Shaping a nanobody to a DUF2218 protein

How does a binder grip a surface where aromatic rings lie among charged side chains? Covering the rings sheds water favorably, but covering a charge is costly unless it finds a partner. That is the problem at this largely helical site on a DUF2218 domain-containing protein from Alphaproteobacteria.

The target sequence: MAEPVSTTVTIATEHGSRYLQQLAKHWAHKFATEFDPTHASIVNDEGKGVELDASASQLSIRAFAADAETLAPWRQVVEDHIARFAFREELTFDWTA

The starting nanobody: QVQLVESGGGSVQAGGSLRLSCAASGQTYSIFYMGWFRQAPGKEREGVAALDLFDGGPYYADSVKGRFTVSLDNAKNTVYLQMNSLKPEDTALYYCAATTSSGRGRRLSRDYTYWGQGTQVTVSA

Numbering runs sequentially along each chain, without an antibody scheme. All structures and outcomes here come from computer prediction, with nothing measured.

At the start, binder Tyr29 in CDR1 nestles among target Trp27, Phe31, Trp74 and Val77. It hydrogen-bonds to target Lys48 and, through its backbone, to Trp27 and His81. Binder Phe32 lies against target Asp80, His81 and Arg84. In CDR2, binder Asp52 forms a salt bridge with Arg84, while Phe54 meets target His26, His81, Arg84 and Phe85. Framework Asn74 and Asn77 hydrogen-bond to target Lys30, and Asn74 also touches target His29.

Every edit is to the binder, and each mutant is built from and compared with the incumbent, the best design so far.

Q: What happens with Y33L in CDR1 and G103K in CDR3?

A: The pair is predicted to strengthen binding and is carried forward. Binder position 33 has no steady contact before or after. Lys103, unlike the glycine, grazes target Arg84, and binder Arg104 now settles against that arginine despite their like charges. CDR3 may be better seated, but neither edit can be credited alone.

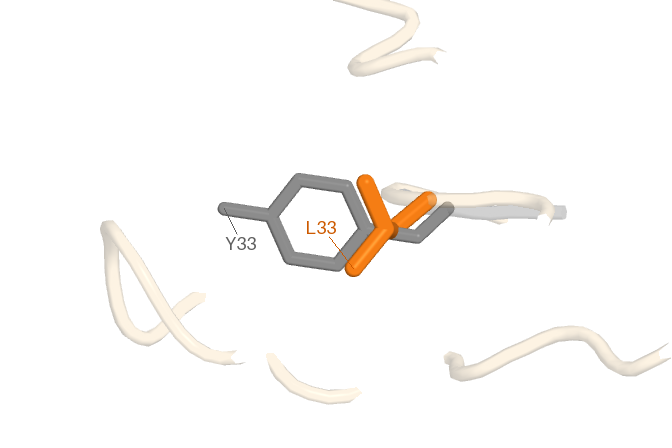
Y33L, with no target residue near enough to draw; in all close-ups, old side chains are gray, new ones orange and target residues blue. Only one of the repeated predictions is pictured each time, with dashes for its possible hydrogen bonds; only those that persist from model to model count as bonds in the text.

Q: How about F32Y in CDR1 with L53W in CDR2?

A: Together they are predicted to weaken binding greatly. Binder Tyr32 gains a hydrogen bond to target His81 and keeps Arg84, but loses Asp80. Trp53 rests against target His26, which leucine only brushed. The new contacts evidently do not repay the cost, whichever edit incurs it.

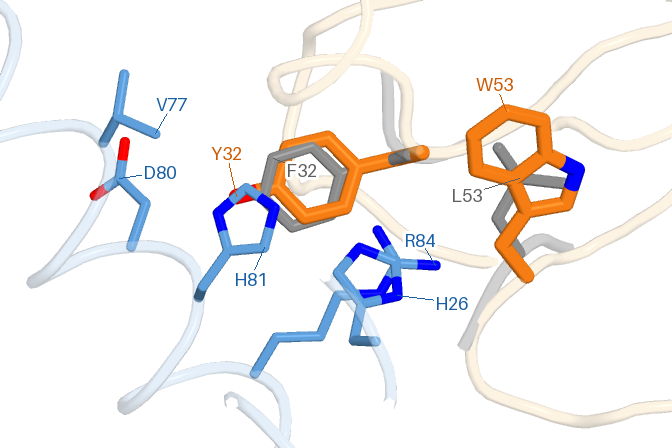
F32Y and L53W with target His26, Val77, Asp80, His81 and Arg84.

Q: What does F54L do in CDR2?

A: It is predicted to strengthen binding, and the mutant becomes the incumbent. Binder Leu54 meets target His26, His81, Arg84 and Phe85 just as phenylalanine did. The contacts do not explain the gain; perhaps a smaller, branched hydrophobe fits more comfortably than a flat ring.

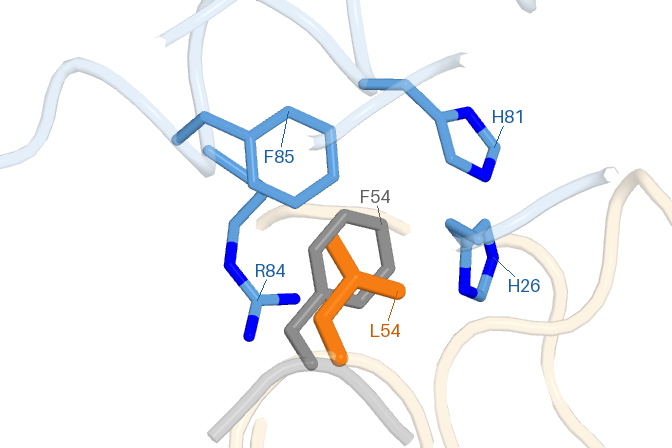
F54L with target His26, His81, Arg84 and Phe85.

Q: And F32N in CDR1?

A: This edit is predicted to weaken binding sharply. Binder Asn32 hydrogen-bonds to target His81 but gives up the ring's packing against Asp80, His81 and Arg84. Binder Ser102 also loses its backbone hydrogen bond to Arg84. Although binder Ser30 gains target Val77 and Arg104 gains target Phe87, the ring's broad coverage seems to matter more.

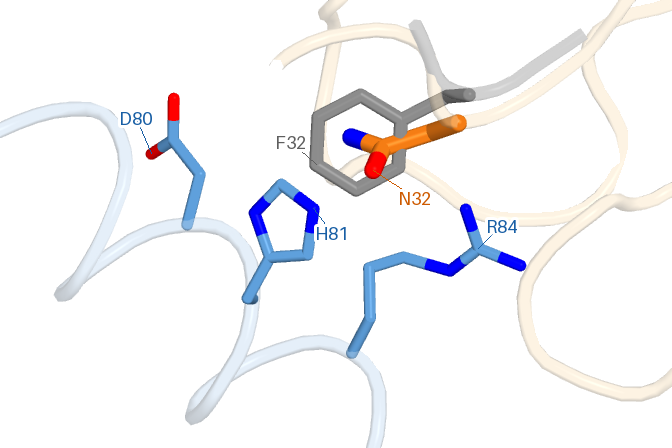
F32N with target Asp80, His81 and Arg84.

Q: What follows from Y29P in CDR1?

A: Proline is predicted to weaken binding severely, and the nanobody can no longer be placed reliably. It lacks the ring that sat among target Trp27, Phe31, Trp74 and Val77, the hydroxyl available to Lys48, and a backbone NH. Any of these losses could matter.

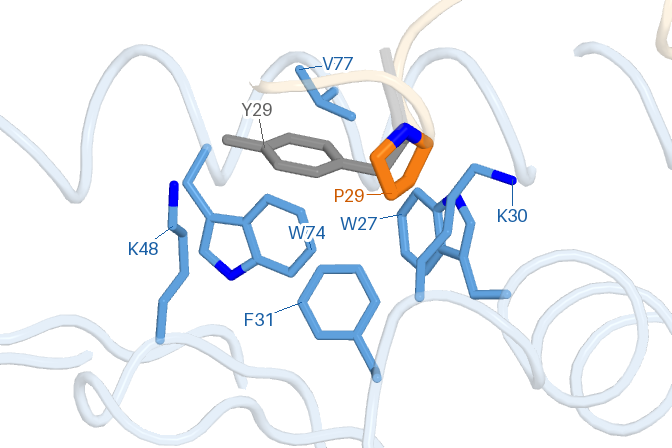
Y29P, overlaid on the incumbent's pose, with target Trp27, Lys30, Phe31, Lys48, Trp74 and Val77.

Q: What of Y29T in CDR1 with S102Y in CDR3?

A: The mutant is predicted to weaken binding greatly, with no dependable pose. Binder Thr29 has a hydroxyl but probably cannot fill the tyrosine's hydrophobic niche. Tyr102 adds bulk where serine lay against target Asp80 and Arg84, so the blame may be shared.

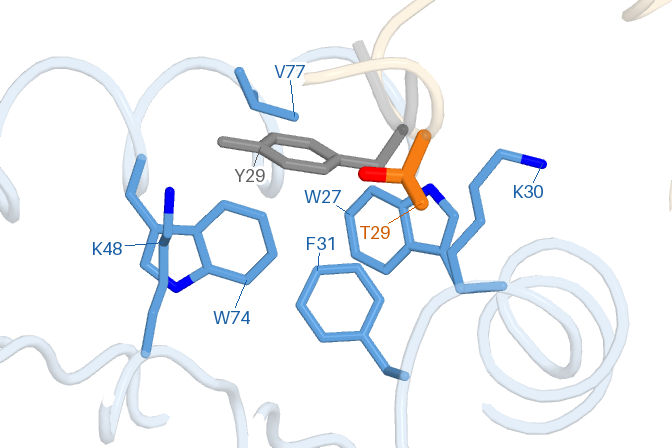
Y29T, overlaid on the incumbent's pose, with target Trp27, Lys30, Phe31, Lys48, Trp74 and Val77.

Q: How does L33Y in CDR1 fare with S102N in CDR3?

A: This combination is predicted to strengthen binding, and both edits are kept. Restored binder Tyr33 skims target Arg84, whereas leucine had no steady contact. Asn102 stays against target Asp80 and trades serine's Arg84 contacts for a hydrogen bond to the Asp80 backbone. Binder Arg104 gains target Phe87. The amide plausibly helps, though its share is not isolated.

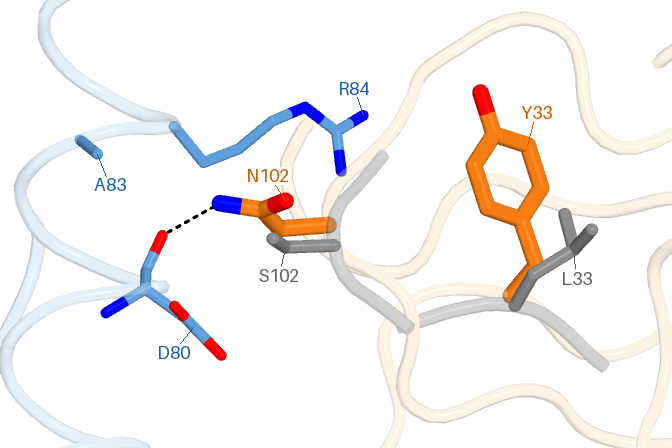
S102N and L33Y with target Asp80, Ala83 and Arg84.

Q: Suppose we make T28S in CDR1 and N102D in CDR3?

A: These edits are predicted to weaken binding substantially. Binder position 28 grazes target Lys30 either way. Asp102 forms a salt bridge with target Arg84 but abandons Asp80, and binder Arg104 loses Arg84 and Phe87. A carboxylate cannot donate a hydrogen bond as the amide can, and may be repelled by Asp80, although T28S could also contribute.

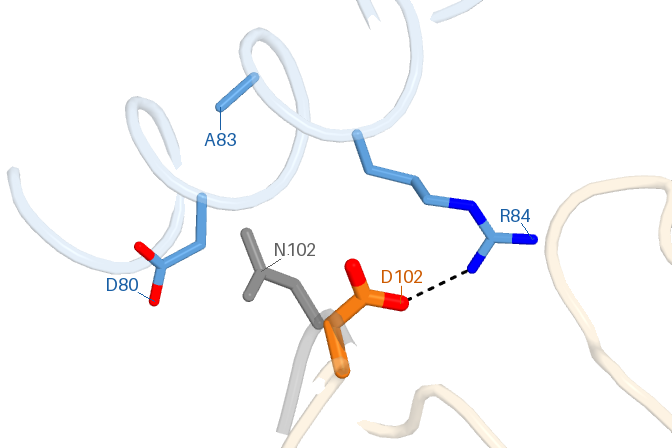
N102D with target Asp80, Ala83 and Arg84.

Q: What about N102I alone?

A: Isoleucine is predicted to weaken binding. It touches target Asp80 and Arg84, with a backbone hydrogen bond to Arg84, much as serine did. The bond to Asp80's backbone disappears, as does binder Arg104's contact with target Phe87, suggesting that asparagine supports a better loop arrangement.

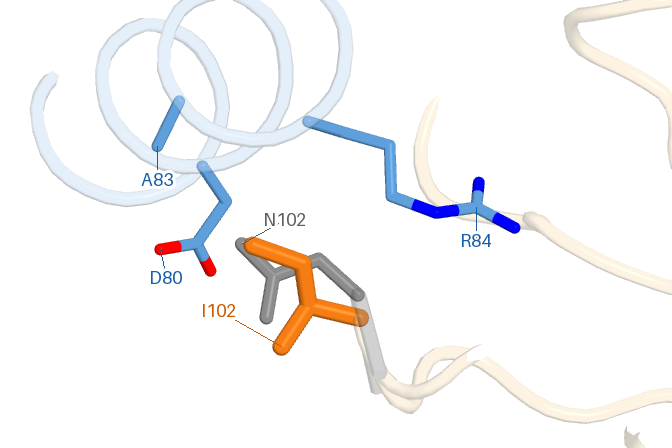
N102I with target Asp80, Ala83 and Arg84.

Q: What comes of S30F in CDR1 with L54Y in CDR2?

A: They are predicted to weaken binding greatly, leaving the pose uncertain. Binder Ser30 only skimmed target Val77 and His81, while Leu54 fitted among target His26, His81, Arg84 and Phe85. Either new ring might crowd the area around His81.

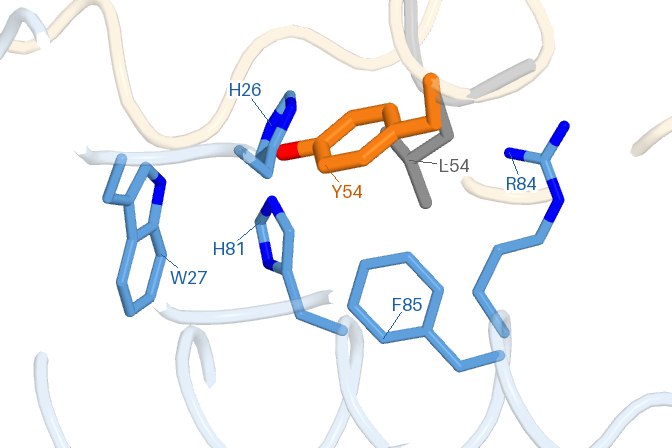
L54Y, overlaid on the incumbent's pose, with target His26, Trp27, His81, Arg84 and Phe85.

Q: What is the effect of R104G in CDR3?

A: The edit is predicted to weaken binding. Binder Arg104 lay against target Arg84 and Phe87, and glycine makes no steady contact. Arginine's flat guanidinium group can stack with rings and even other arginines, so its packing may outweigh the charge repulsion.

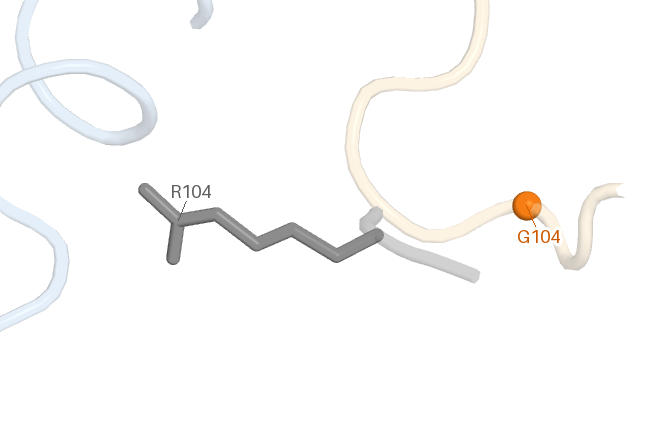
R104G, with the old binder overlaid on the new pose and no target residue near enough to draw.

Q: And T28D in CDR1 with R104E in CDR3?

A: The two acids are predicted to weaken binding markedly. Opposite charges might seem attractive, yet binder Asp28 loses threonine's light touch on target Lys30, and Glu104 holds neither Arg84 nor Phe87. Binder Asn74 also loses its bond to Lys30, and Asn102 its packing against target Asp80. A nearby opposite charge does not guarantee a salt bridge.

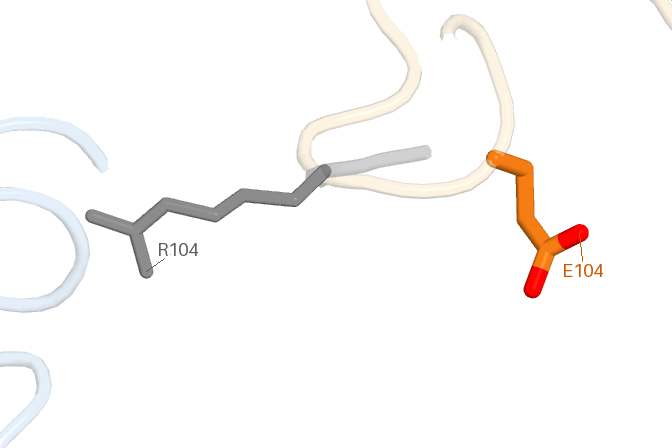
R104E, with the old binder overlaid on the new pose and no target residue near enough to draw.

Q: What happens when L54F in CDR2 joins R104L in CDR3?

A: This mutant is predicted to weaken binding greatly. Binder Phe54 keeps leucine's partners but reverses an earlier gain. Leu104 has no steady hold on target Arg84 or Phe87, suggesting that hydrophobicity alone cannot replace arginine's reach and shape.

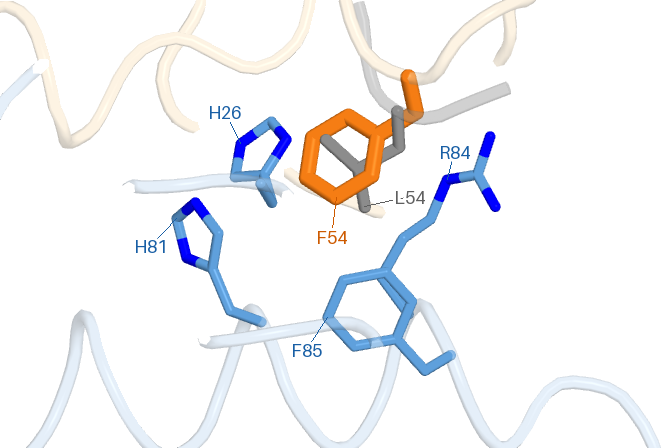
L54F with target His26, His81, Arg84 and Phe85.

Q: How does D52R in CDR2 do with N102Q in CDR3?

A: The pairing is predicted to weaken binding severely, and no trustworthy pose emerges. Binder Arg52 puts a positive charge where aspartate paired with target Arg84. Gln102 lengthens the side chain that bonded to Asp80's backbone. Charge reversal is the likelier culprit, but the effects are not separated.

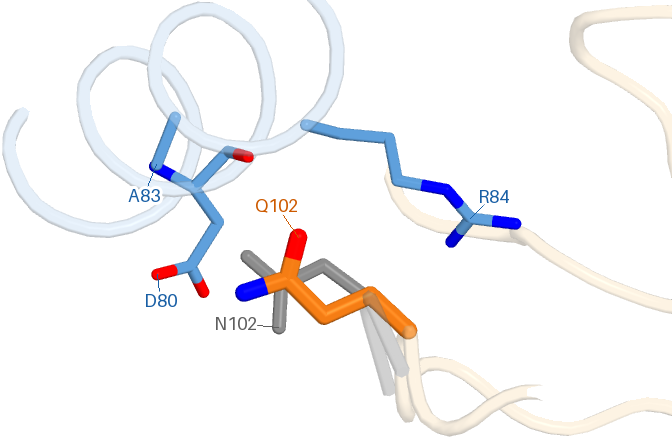
N102Q with target Asp80, Ala83 and Arg84.

Q: What about F32N in CDR1 with L54K in CDR2?

A: These are predicted to weaken binding greatly, with the placement unresolved. Binder Asn32 was already unfavorable alone. Lys54 would also bring a positive charge beside target Arg84 and Phe85, where leucine provided nonpolar contact.

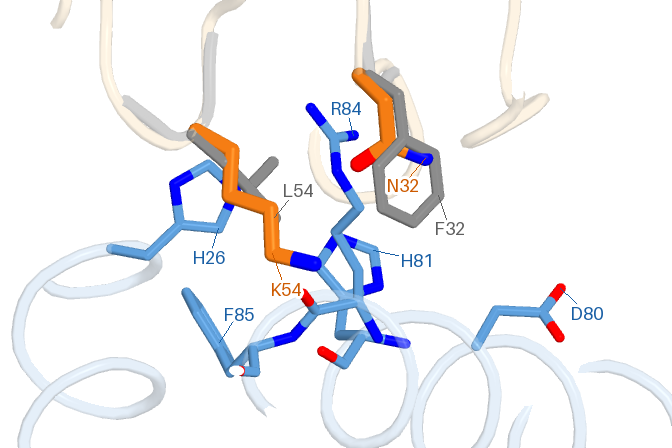
L54K and F32N, overlaid on the incumbent's pose, with target His26, Asp80, His81, Arg84 and Phe85.

Q: What do F32E in CDR1 and R104M in CDR3 bring?

A: They are predicted to weaken binding sharply, without a convincing pose. Binder Glu32 would replace a ring with an acid beside target Asp80, and Met104 lacks the guanidinium of the arginine that met target Arg84 and Phe87. Both changes may contribute.

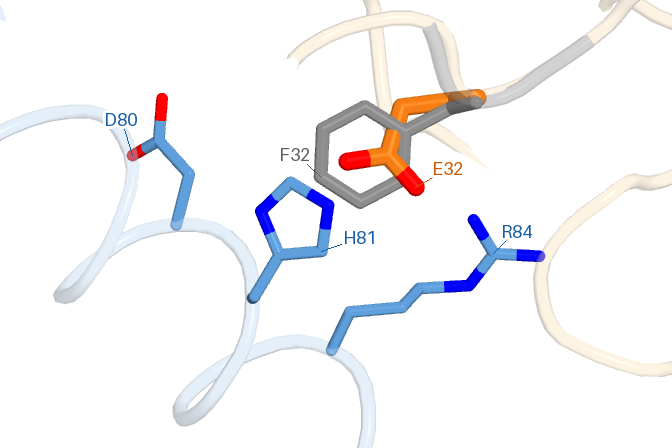
F32E, overlaid on the incumbent's pose, with target Asp80, His81 and Arg84.

Q: And F32H in CDR1 with D52Y in CDR2?

A: Jointly they are predicted to weaken binding greatly, and the binder's position is in doubt. Binder His32 offers a smaller, more polar ring, while Tyr52 cannot form the salt bridge. Target Arg84 may thus lose both its cover and its counter-charge.

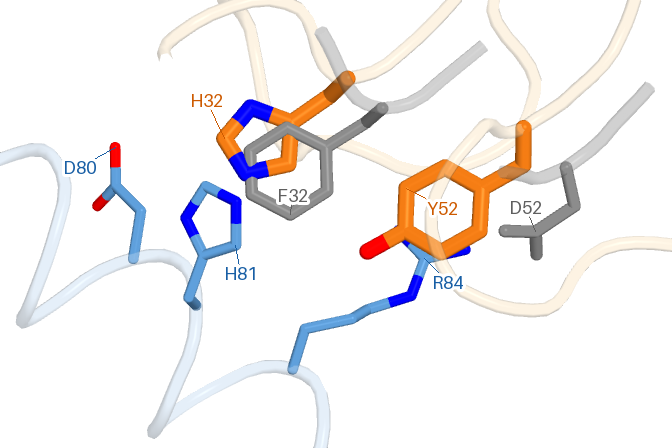
F32H and D52Y with target Asp80, His81 and Arg84.

Q: What does F32W do in CDR1?

A: Tryptophan is predicted to weaken binding substantially. It keeps contact with target Asp80, His81 and Arg84, and binder Thr28 settles against target Lys30. However, binder Leu54 loses His81, and Asn102 loses its packing and hydrogen bond with Asp80. The larger ring appears to displace its neighbors.

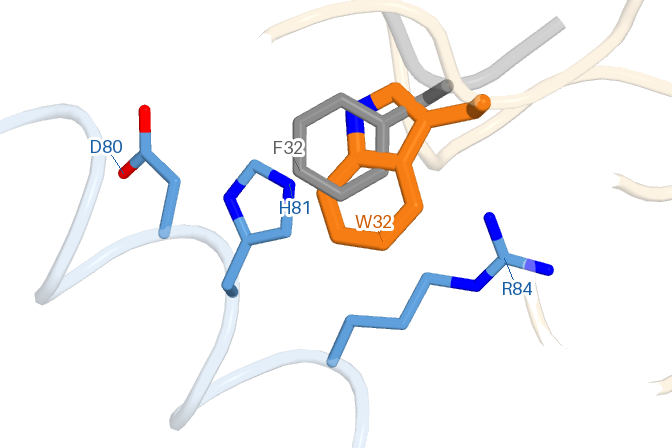
F32W with target Asp80, His81 and Arg84.

The best design overall carries F54L, S102N and G103K, with Tyr33 restored. It has a confidently modelled interface and is predicted to bind far more strongly than the starting nanobody.

Its sequence: QVQLVESGGGSVQAGGSLRLSCAASGQTYSIFYMGWFRQAPGKEREGVAALDLLDGGPYYADSVKGRFTVSLDNAKNTVYLQMNSLKPEDTALYYCAATTSNKRGRRLSRDYTYWGQGTQVTVSA

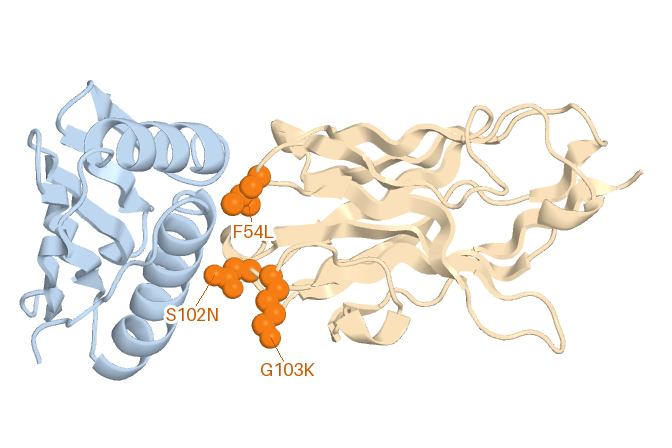
The final complex, with the target pale blue, the binder pale orange and side chains that differ from the start as orange spheres.

What does this target want? The predictions favor binder Tyr29 in the hydrophobic niche around target Trp27, and Phe32, ahead of a larger or more polar residue, across target Asp80, His81 and Arg84. They favor a compact hydrophobe, leucine, at binder position 54 beside target Phe85. The preferred design also keeps Asp52 as the counter-charge to Arg84, and framework Asn74 and Asn77 as partners for target Lys30, though these were never edited alone.

In CDR3, the predictions favor a short, neutral amide at 102 to meet Asp80's backbone and arginine at 104 against Arg84 and Phe87. Lys103 is retained, with its own contribution unresolved. They argue against removing the CDR1 rings, adding bulk around His81, and accepting a new hydrogen bond or salt bridge at the expense of the surrounding fit.